Target, a RimI-like ribosomal protein S18 acetylase: MSLHIRRATLDDVDALSAIAIATYIETWGDSYPPQDLHRFLQDHYGAEPQRAELSDPRSAVWLLLEGETVVGYLAAGANTLPHAEAREGDIELKRLYILASHQNGGNGARLMDAFMAWLDQPQRRTLWVGVWEENFGAQRFYARYGCSKAGEYDFIVGDSRDREFILRRP

Starting nanobody: QVQLVESGGGMVQPGGSLRLSCAASGFISFILAMSWVRRAPGKGPEWVSTIRRNNNKTNYADSVKGRFTISRDNAKNTLYLQMNSLKPEDTALYYCAAQEYENRYDHWGQGTQVTVSS

In silico complex, binder last:
Amino acid sequence: MSLHIRRATLDDVDALSAIAIATYIETWGDSYPPQDLHRFLQDHYGAEPQRAELSDPRSAVWLLLEGETVVGYLAAGANTLPHAEAREGDIELKRLYILASHQNGGNGARLMDAFMAWLDQPQRRTLWVGVWEENFGAQRFYARYGCSKAGEYDFIVGDSRDREFILRRP
Amino acid sequence: QVQLVESGGGMVQPGGSLRLSCAASGFISFILAMSWVRRAPGKGPEWVSTIRRNNNKTNYADSVKGRFTISRDNAKNTLYLQMNSLKPEDTALYYCAAQEYENRYDHWGQGTQVTVSS
């Protein structure tokens, strides 16, 4: 089946919510009691937070589709990473997720390429990305787009991950 | 749902001390960690320190190690930052922030101003 990418709009709120929830559950679904997980997912990835994100002029979201089925997404918006040199107008890559069934086919690069084309229009903007200090694969991936380590802070994931690098592409 | 309110800021001379407080209220059961982040004049936000909720492990930015101590009072749901040996470079608006799961800082306070000057 053919893969394609398009920018998400407000018509995509439900599809975006569904892919965001599905990709989160693949990563963390067994870590929480079902009731707590459901509330967290609705509060952070439900229709209302996704509508808010799609309505924010500083945000942009791309969908990766196979036919009419969304199988991945990239979300970007105003920077929230803690770095002293961050300025208003800088952009953060917030999420880049692809269903496990569609990983390893260059699909991350497809989404990233679409985002990078948007990022530099009408003028080049600084990009910020947070990445786990031991995620060497992701660090190499972002380095291909000009990102390099500019800082670090604690960001807790599970029991063993507590340090995130802040990457920057000026 | 989660509310964070900072207090304890003020003016102090170099070498002095201040203790910041952050009162947390609302639905706090999902918070994994709490942090102090500061914004100096003309600068972006700078991470200062984090305390992990489940085991109280602490970490600090290099610029504050040995001078600042982060702590919690579980009974009061309050986060603290003890700031000693203050320098003019520590002048900033200090924010309390909380992290839920893989989201970045999901909840922020309004900040409390610290000014270190002669």

The site has a helical side, with aromatic residues (Tyr24, Trp28, Phe40, His44, Tyr45 and the loop residue Tyr32) next to Asp36 and Arg39. The other side is a strand-and-loop stretch from Glu152 to Glu164, along with a loop around Pro82. The nanobody's CDR1 and CDR3 reach both sides, while CDR2 and the framework meet the second. Numbering is sequential along each chain, with no antibody scheme applied. All structures and effects here are computed from predicted interfaces, not measured.

## Phe30→Ser

This CDR1 swap is expected to enhance affinity. Phe30 lies against the target's Asp36, whereas serine makes no lasting contact. Elsewhere, binder Asn59 gains a hydrogen bond to target Asp162, and binder Tyr105 leaves target Pro82. A hydrophobic ring is a poor partner for a carboxylate, so removing it may relieve a mismatch. This mutant becomes the current lead.

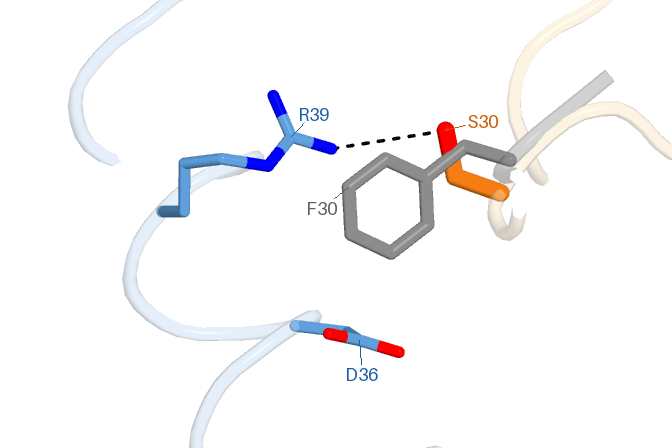
Phe30→Ser near target Asp36 and Arg39, with the old side chain gray, the new one orange and target residues blue. Dashes in these pictures mark polar contacts in a single prediction; the text goes by what most predictions agree on, which may be fewer bonds.

## Gln99→Phe

Phenylalanine at this CDR3 position is predicted to be strongly deleterious. Gln99 rests against target Phe155 and Ile156 and hydrogen-bonds to the Ile156 backbone. A bulkier ring cannot make that bond, which may be why the mutant has no reliable modelled pose. The lead keeps Gln99.

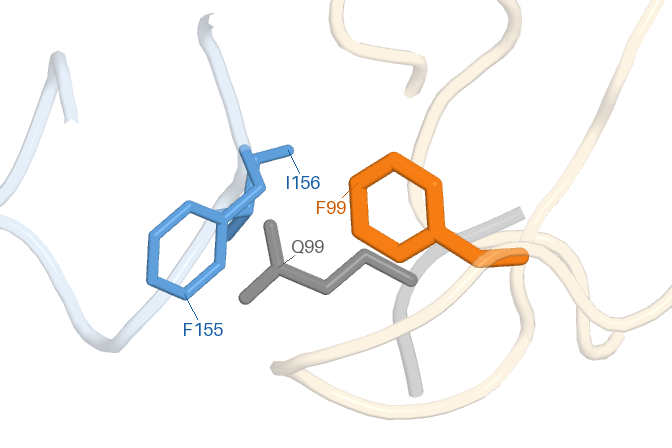
Gln99→Phe beside target Phe155 and Ile156.

## Phe27→Leu/Asn54→His

Together, these swaps are expected to reduce affinity sharply. In the lead, Phe27 in CDR1 contacts target Arg39, and Asn54 in CDR2 only grazes target Asp159. Losing an aromatic partner for arginine could matter, but the mutant cannot be placed with confidence and neither swap is tested alone. Both are dropped.

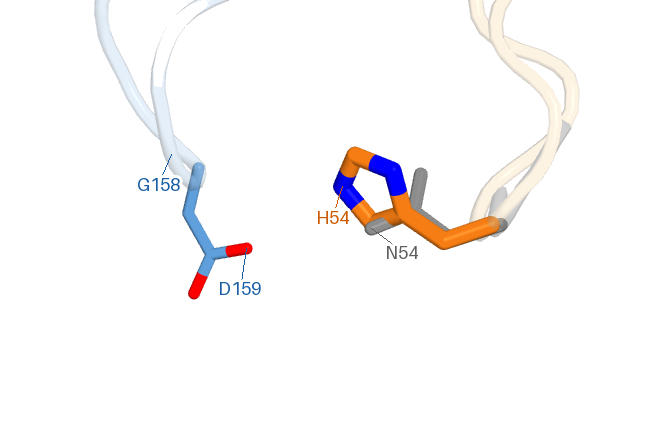
Asn54→His, overlaid on the lead's pose, near target Gly158 and Asp159.

## Arg52→Lys

A large loss of affinity is predicted for this CDR2 swap. Arg52 touches target Ile156 and Asp159 and hydrogen-bonds to the backbone at Gly158 and Arg161. Lysine keeps only the Ile156 contact, and binder Asn59 and Glu102 lose their links to target Asp162 and Trp28, respectively. Since the charge is unchanged, the loop probably needs arginine's broad array of hydrogen-bond donors. Arg52 stays.

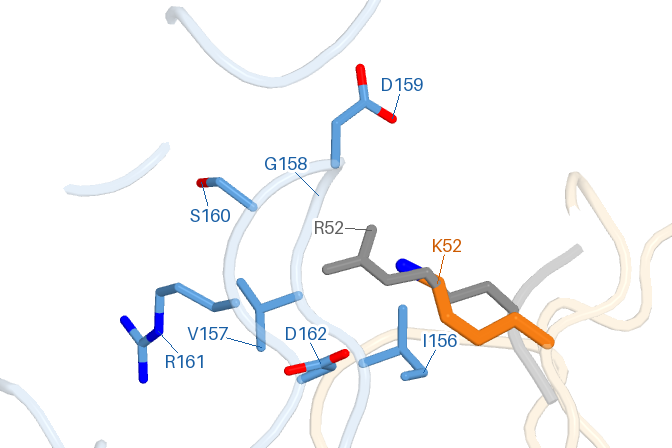
Arg52→Lys against the target loop from Ile156 to Asp162.

## Asn103→Phe/Tyr105→Phe

This CDR3 pair is predicted to be beneficial. Asn103 touches target Phe40 and hydrogen-bonds to His44 and Tyr45, while Phe103 nestles against those same rings. Binder Tyr105 lies against target Tyr153, but Phe105 only brushes it and Thr80. Aromatic packing at 103 is a plausible source of the gain, though the swaps cannot be credited separately. Both join Ser30 in the current lead.

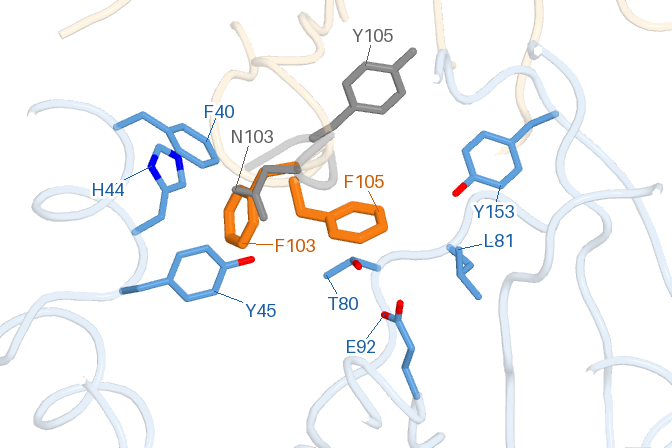
Asn103→Phe/Tyr105→Phe among target residues including Phe40, His44, Tyr45, Thr80 and Tyr153.

## Thr50→Arg

Arginine here is expected to reduce affinity greatly. Thr50 in CDR2 sits against target Asp154, so a salt bridge might seem within reach, yet the mutant yields no trustworthy pose. There may simply be too little room for so long a side chain. The lead is unchanged.

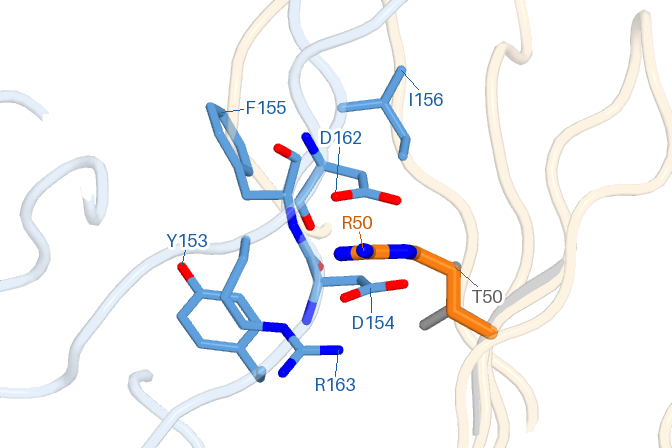
Thr50→Arg, overlaid on the lead's pose, near target Tyr153 to Ile156, Asp162 and Arg163.

## Tyr101→Phe

Removing this CDR3 hydroxyl is expected to enhance affinity. Tyr101 contacts target Tyr32, Asp36 and Phe40, with a hydrogen bond to Asp36. Phenylalanine gives up the bond, keeps those neighbours and adds Leu37, while binder Glu102 gains a backbone hydrogen bond with target Tyr24. This largely hydrophobic patch seems to suit a plain ring better. Phe101 is carried into the current lead.

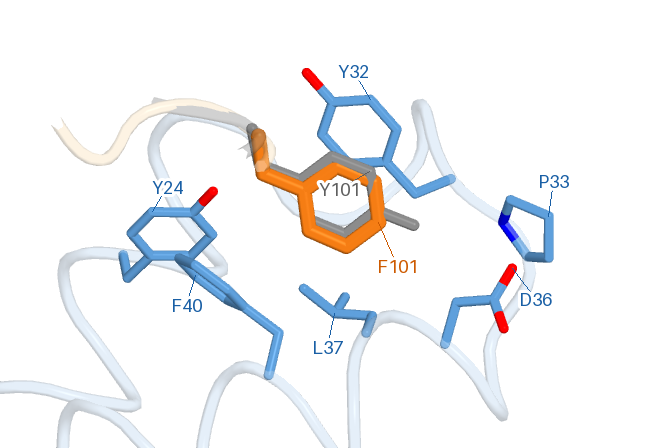
Tyr101→Phe with target Tyr24, Tyr32, Pro33, Asp36, Leu37 and Phe40.

## Glu102→Lys

This charge reversal in CDR3 is predicted to be highly deleterious. Glu102 sits among target Tyr24, Trp28 and Tyr32 and hydrogen-bonds to the tyrosines. Lysine still touches Tyr24 and Trp28 and reaches Phe155 and Val157, but the bonds vanish, and binder Asp106 loses hold of target His44. The tyrosines probably favor an acceptor, which lysine cannot supply. Glu102 is retained.

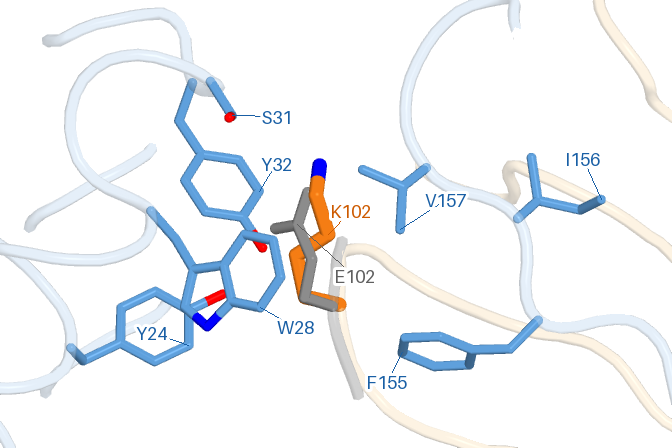
Glu102→Lys amid target residues including Tyr24, Trp28, Tyr32, Phe155 and Val157.

## Ala33→Arg/Glu100→Asp

Affinity is expected to fall steeply with this pair. Ala33 in CDR1 lies against target Ile156, and Glu100 in CDR3 forms a salt bridge with target Arg39 while touching Phe40. Crowding at 33 or shorter reach at 100 could be responsible, but without a dependable pose the contacts cannot say which. Neither swap is kept.

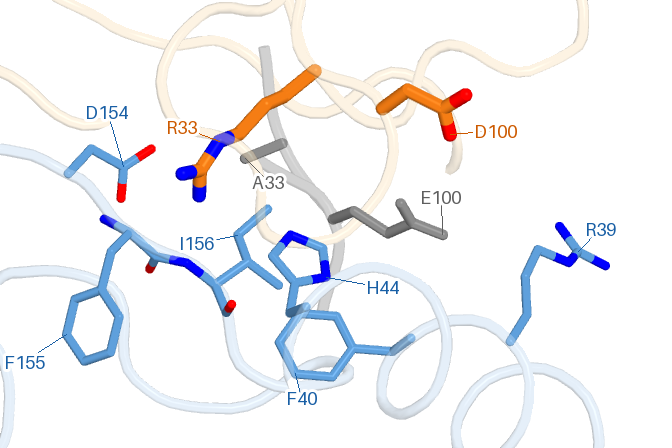
Ala33→Arg/Glu100→Asp with target Arg39, Phe40, His44 and Asp154 to Ile156.

## Glu100→Leu

The prediction for this mutant is strongly deleterious. Leucine loses the salt bridge to target Arg39 and only skims Phe40. Binder Ser29, Glu102 and Arg104 also lose interactions with target Asp36, Tyr24 and Thr80, respectively. The position apparently benefits more from charge pairing than from added hydrophobicity, and the lead keeps Glu100.

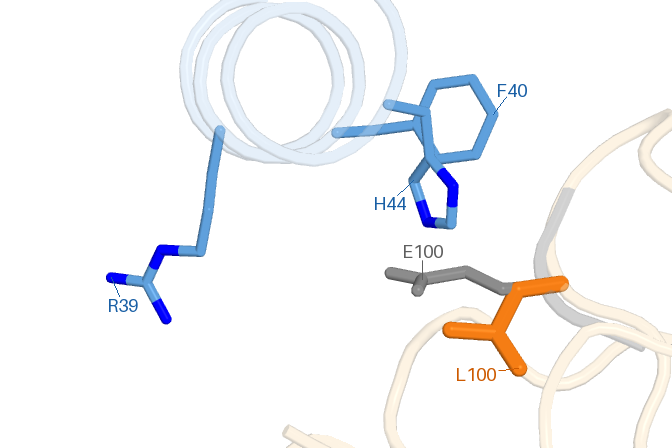
Glu100→Leu beside target Arg39, Phe40 and His44.

## Phe101→Ile

Isoleucine is expected to reduce affinity substantially. It still meets target Tyr32 and Phe40 but no longer reaches Asp36 or Leu37. Hydrogen bonds from binder Ser29 to target Asp36 and from binder Asn59 to target Asp162 go too. Hydrophobicity alone seems insufficient, as a short branched chain cannot cover the same surface as a ring. Phe101 remains.

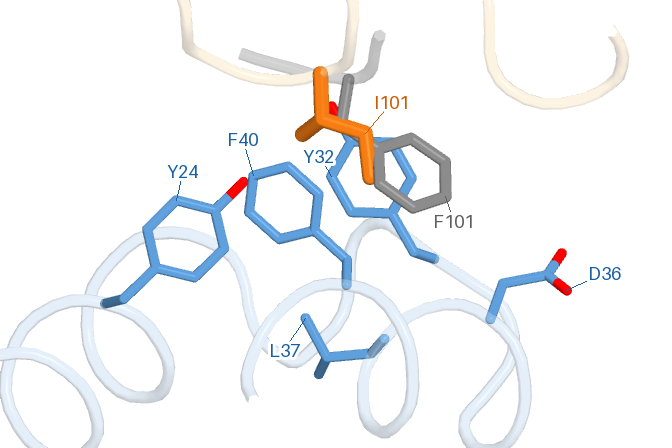
Phe101→Ile with target Tyr24, Tyr32, Asp36, Leu37 and Phe40.

## Asn59→Pro/Phe103→Ile

This combination is predicted to be severely deleterious. In CDR2, proline stays against target Asp154 but lacks asparagine's hydrogen bonds to Asp154 and Asp162. Ile103 keeps target Phe40 and loses His44 and Tyr45, and binder Arg52 also releases the backbone of target Arg161. Either swap could account for the drop, and both are discarded.

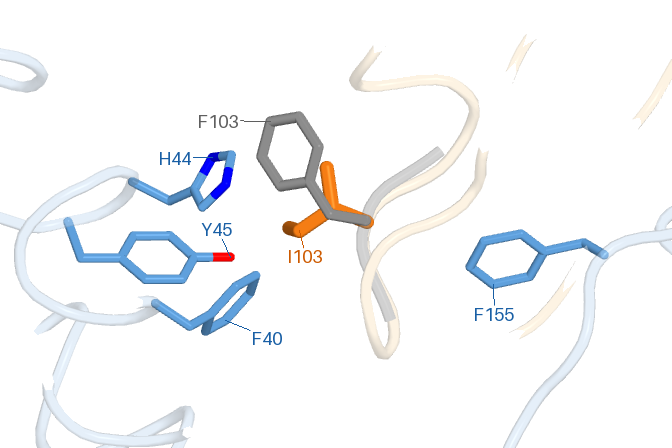
Phe103→Ile with target Phe40, His44, Tyr45 and Phe155.

## Ser29→Gly

Glycine at this CDR1 position is expected to reduce affinity. In the lead, Ser29 hydrogen-bonds to target Asp36, whereas glycine has no persistent contact. Binder Arg104 also loses its bond to target Thr80. The missing hydroxyl is a likely cause, perhaps with added loop flexibility. Ser29 stays.

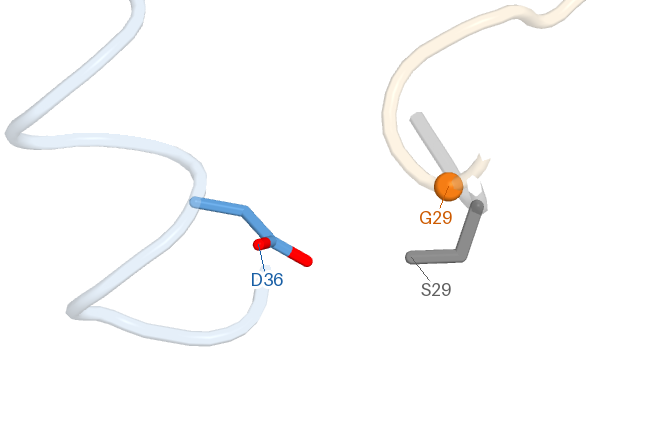
Ser29→Gly beside target Asp36.

## Ser29→Leu

A strongly deleterious effect is predicted for leucine. It too loses the bond to target Asp36 with nothing in its place, while binder Arg104 loses a hydrogen bond to target Tyr153 and binder Asp106 its packing against target His44. Both smaller and larger replacements fare worse than serine, which points to the hydroxyl. The lead stands.

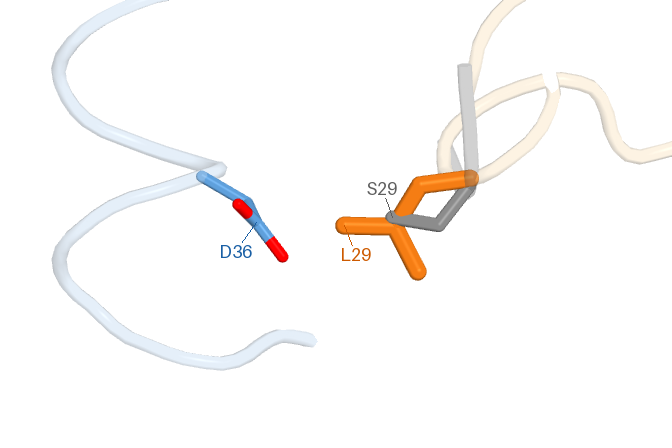
Ser29→Leu beside target Asp36.

## Glu100→Asp/Phe103→Ile

This double mutant is predicted to be deleterious. Asp100 keeps target Phe40 but trades the Arg39 salt bridge for a hydrogen bond to His44, and Ile103 loses target Tyr45. Contacts shift elsewhere: binder Arg52, for example, leaves the backbone of target Arg161 for that of Asp159 and pairs with Asp162. The penalty is milder than when these swaps accompany Arg33 or Pro59, hinting that those binder residues do harm of their own. Neither swap is adopted.

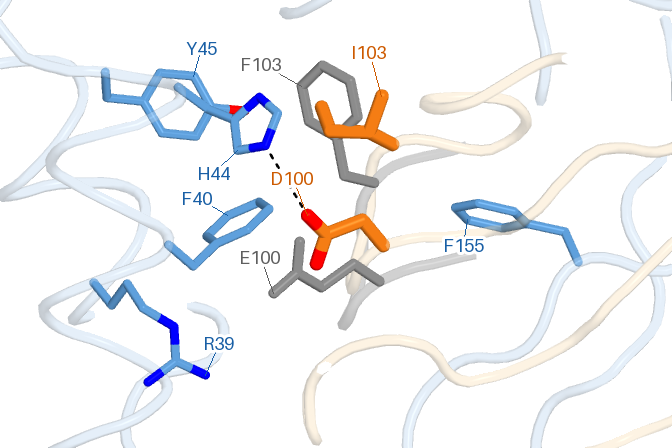
Glu100→Asp/Phe103→Ile with target Arg39, Phe40, His44, Tyr45 and Phe155.

## The best design and what the target favors

The best design carries Phe30→Ser/Tyr101→Phe/Asn103→Phe/Tyr105→Phe and is predicted to bind far better than the start.

Its sequence: QVQLVESGGGMVQPGGSLRLSCAASGFISSILAMSWVRRAPGKGPEWVSTIRRNNNKTNYADSVKGRFTISRDNAKNTLYLQMNSLKPEDTALYYCAAQEFEFRFDHWGQGTQVTVSS

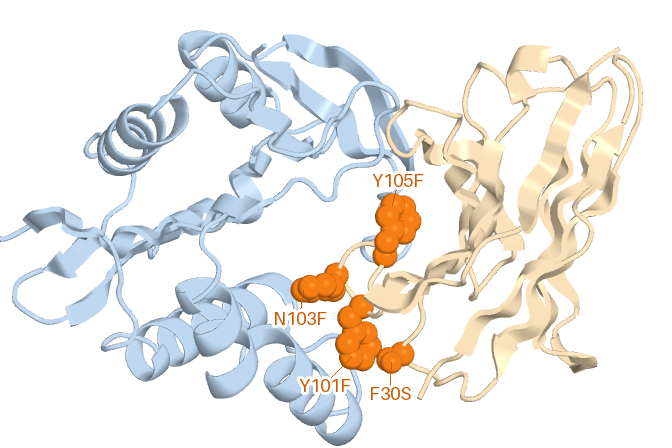
The whole final complex, with the target pale blue, the binder pale orange and side chains that differ from the start as orange spheres.

On the helical side, the predictions favor alternating acids and rings in CDR3. Binder Glu100 pairs with target Arg39, Glu102 bonds to target Tyr24 and Tyr32, and phenylalanines at 101 and 103 share target Phe40. In CDR1, they favor serine at 29, bonding to target Asp36, and serine over phenylalanine at 30.

Along the strands and loop, they favor specific hydrogen bonding: binder Arg52 and Gln99 to the target backbone, and probably Asn59 to target Asp154 and Asp162. Compact side chains appear to suit binder position 50 and perhaps 33. The binder's Gly44, Pro45, Trp47 and Arg104 also carry the modelled interface, with Arg104 bridging target Glu92 and Glu164, though no swap tests them.

The predictions argue against adding bulk at 50 or 99, replacing the CDR3 rings with isoleucine, or removing the acids at 100 and 102. They also disfavor lysine at 52, where matching arginine's charge is not enough.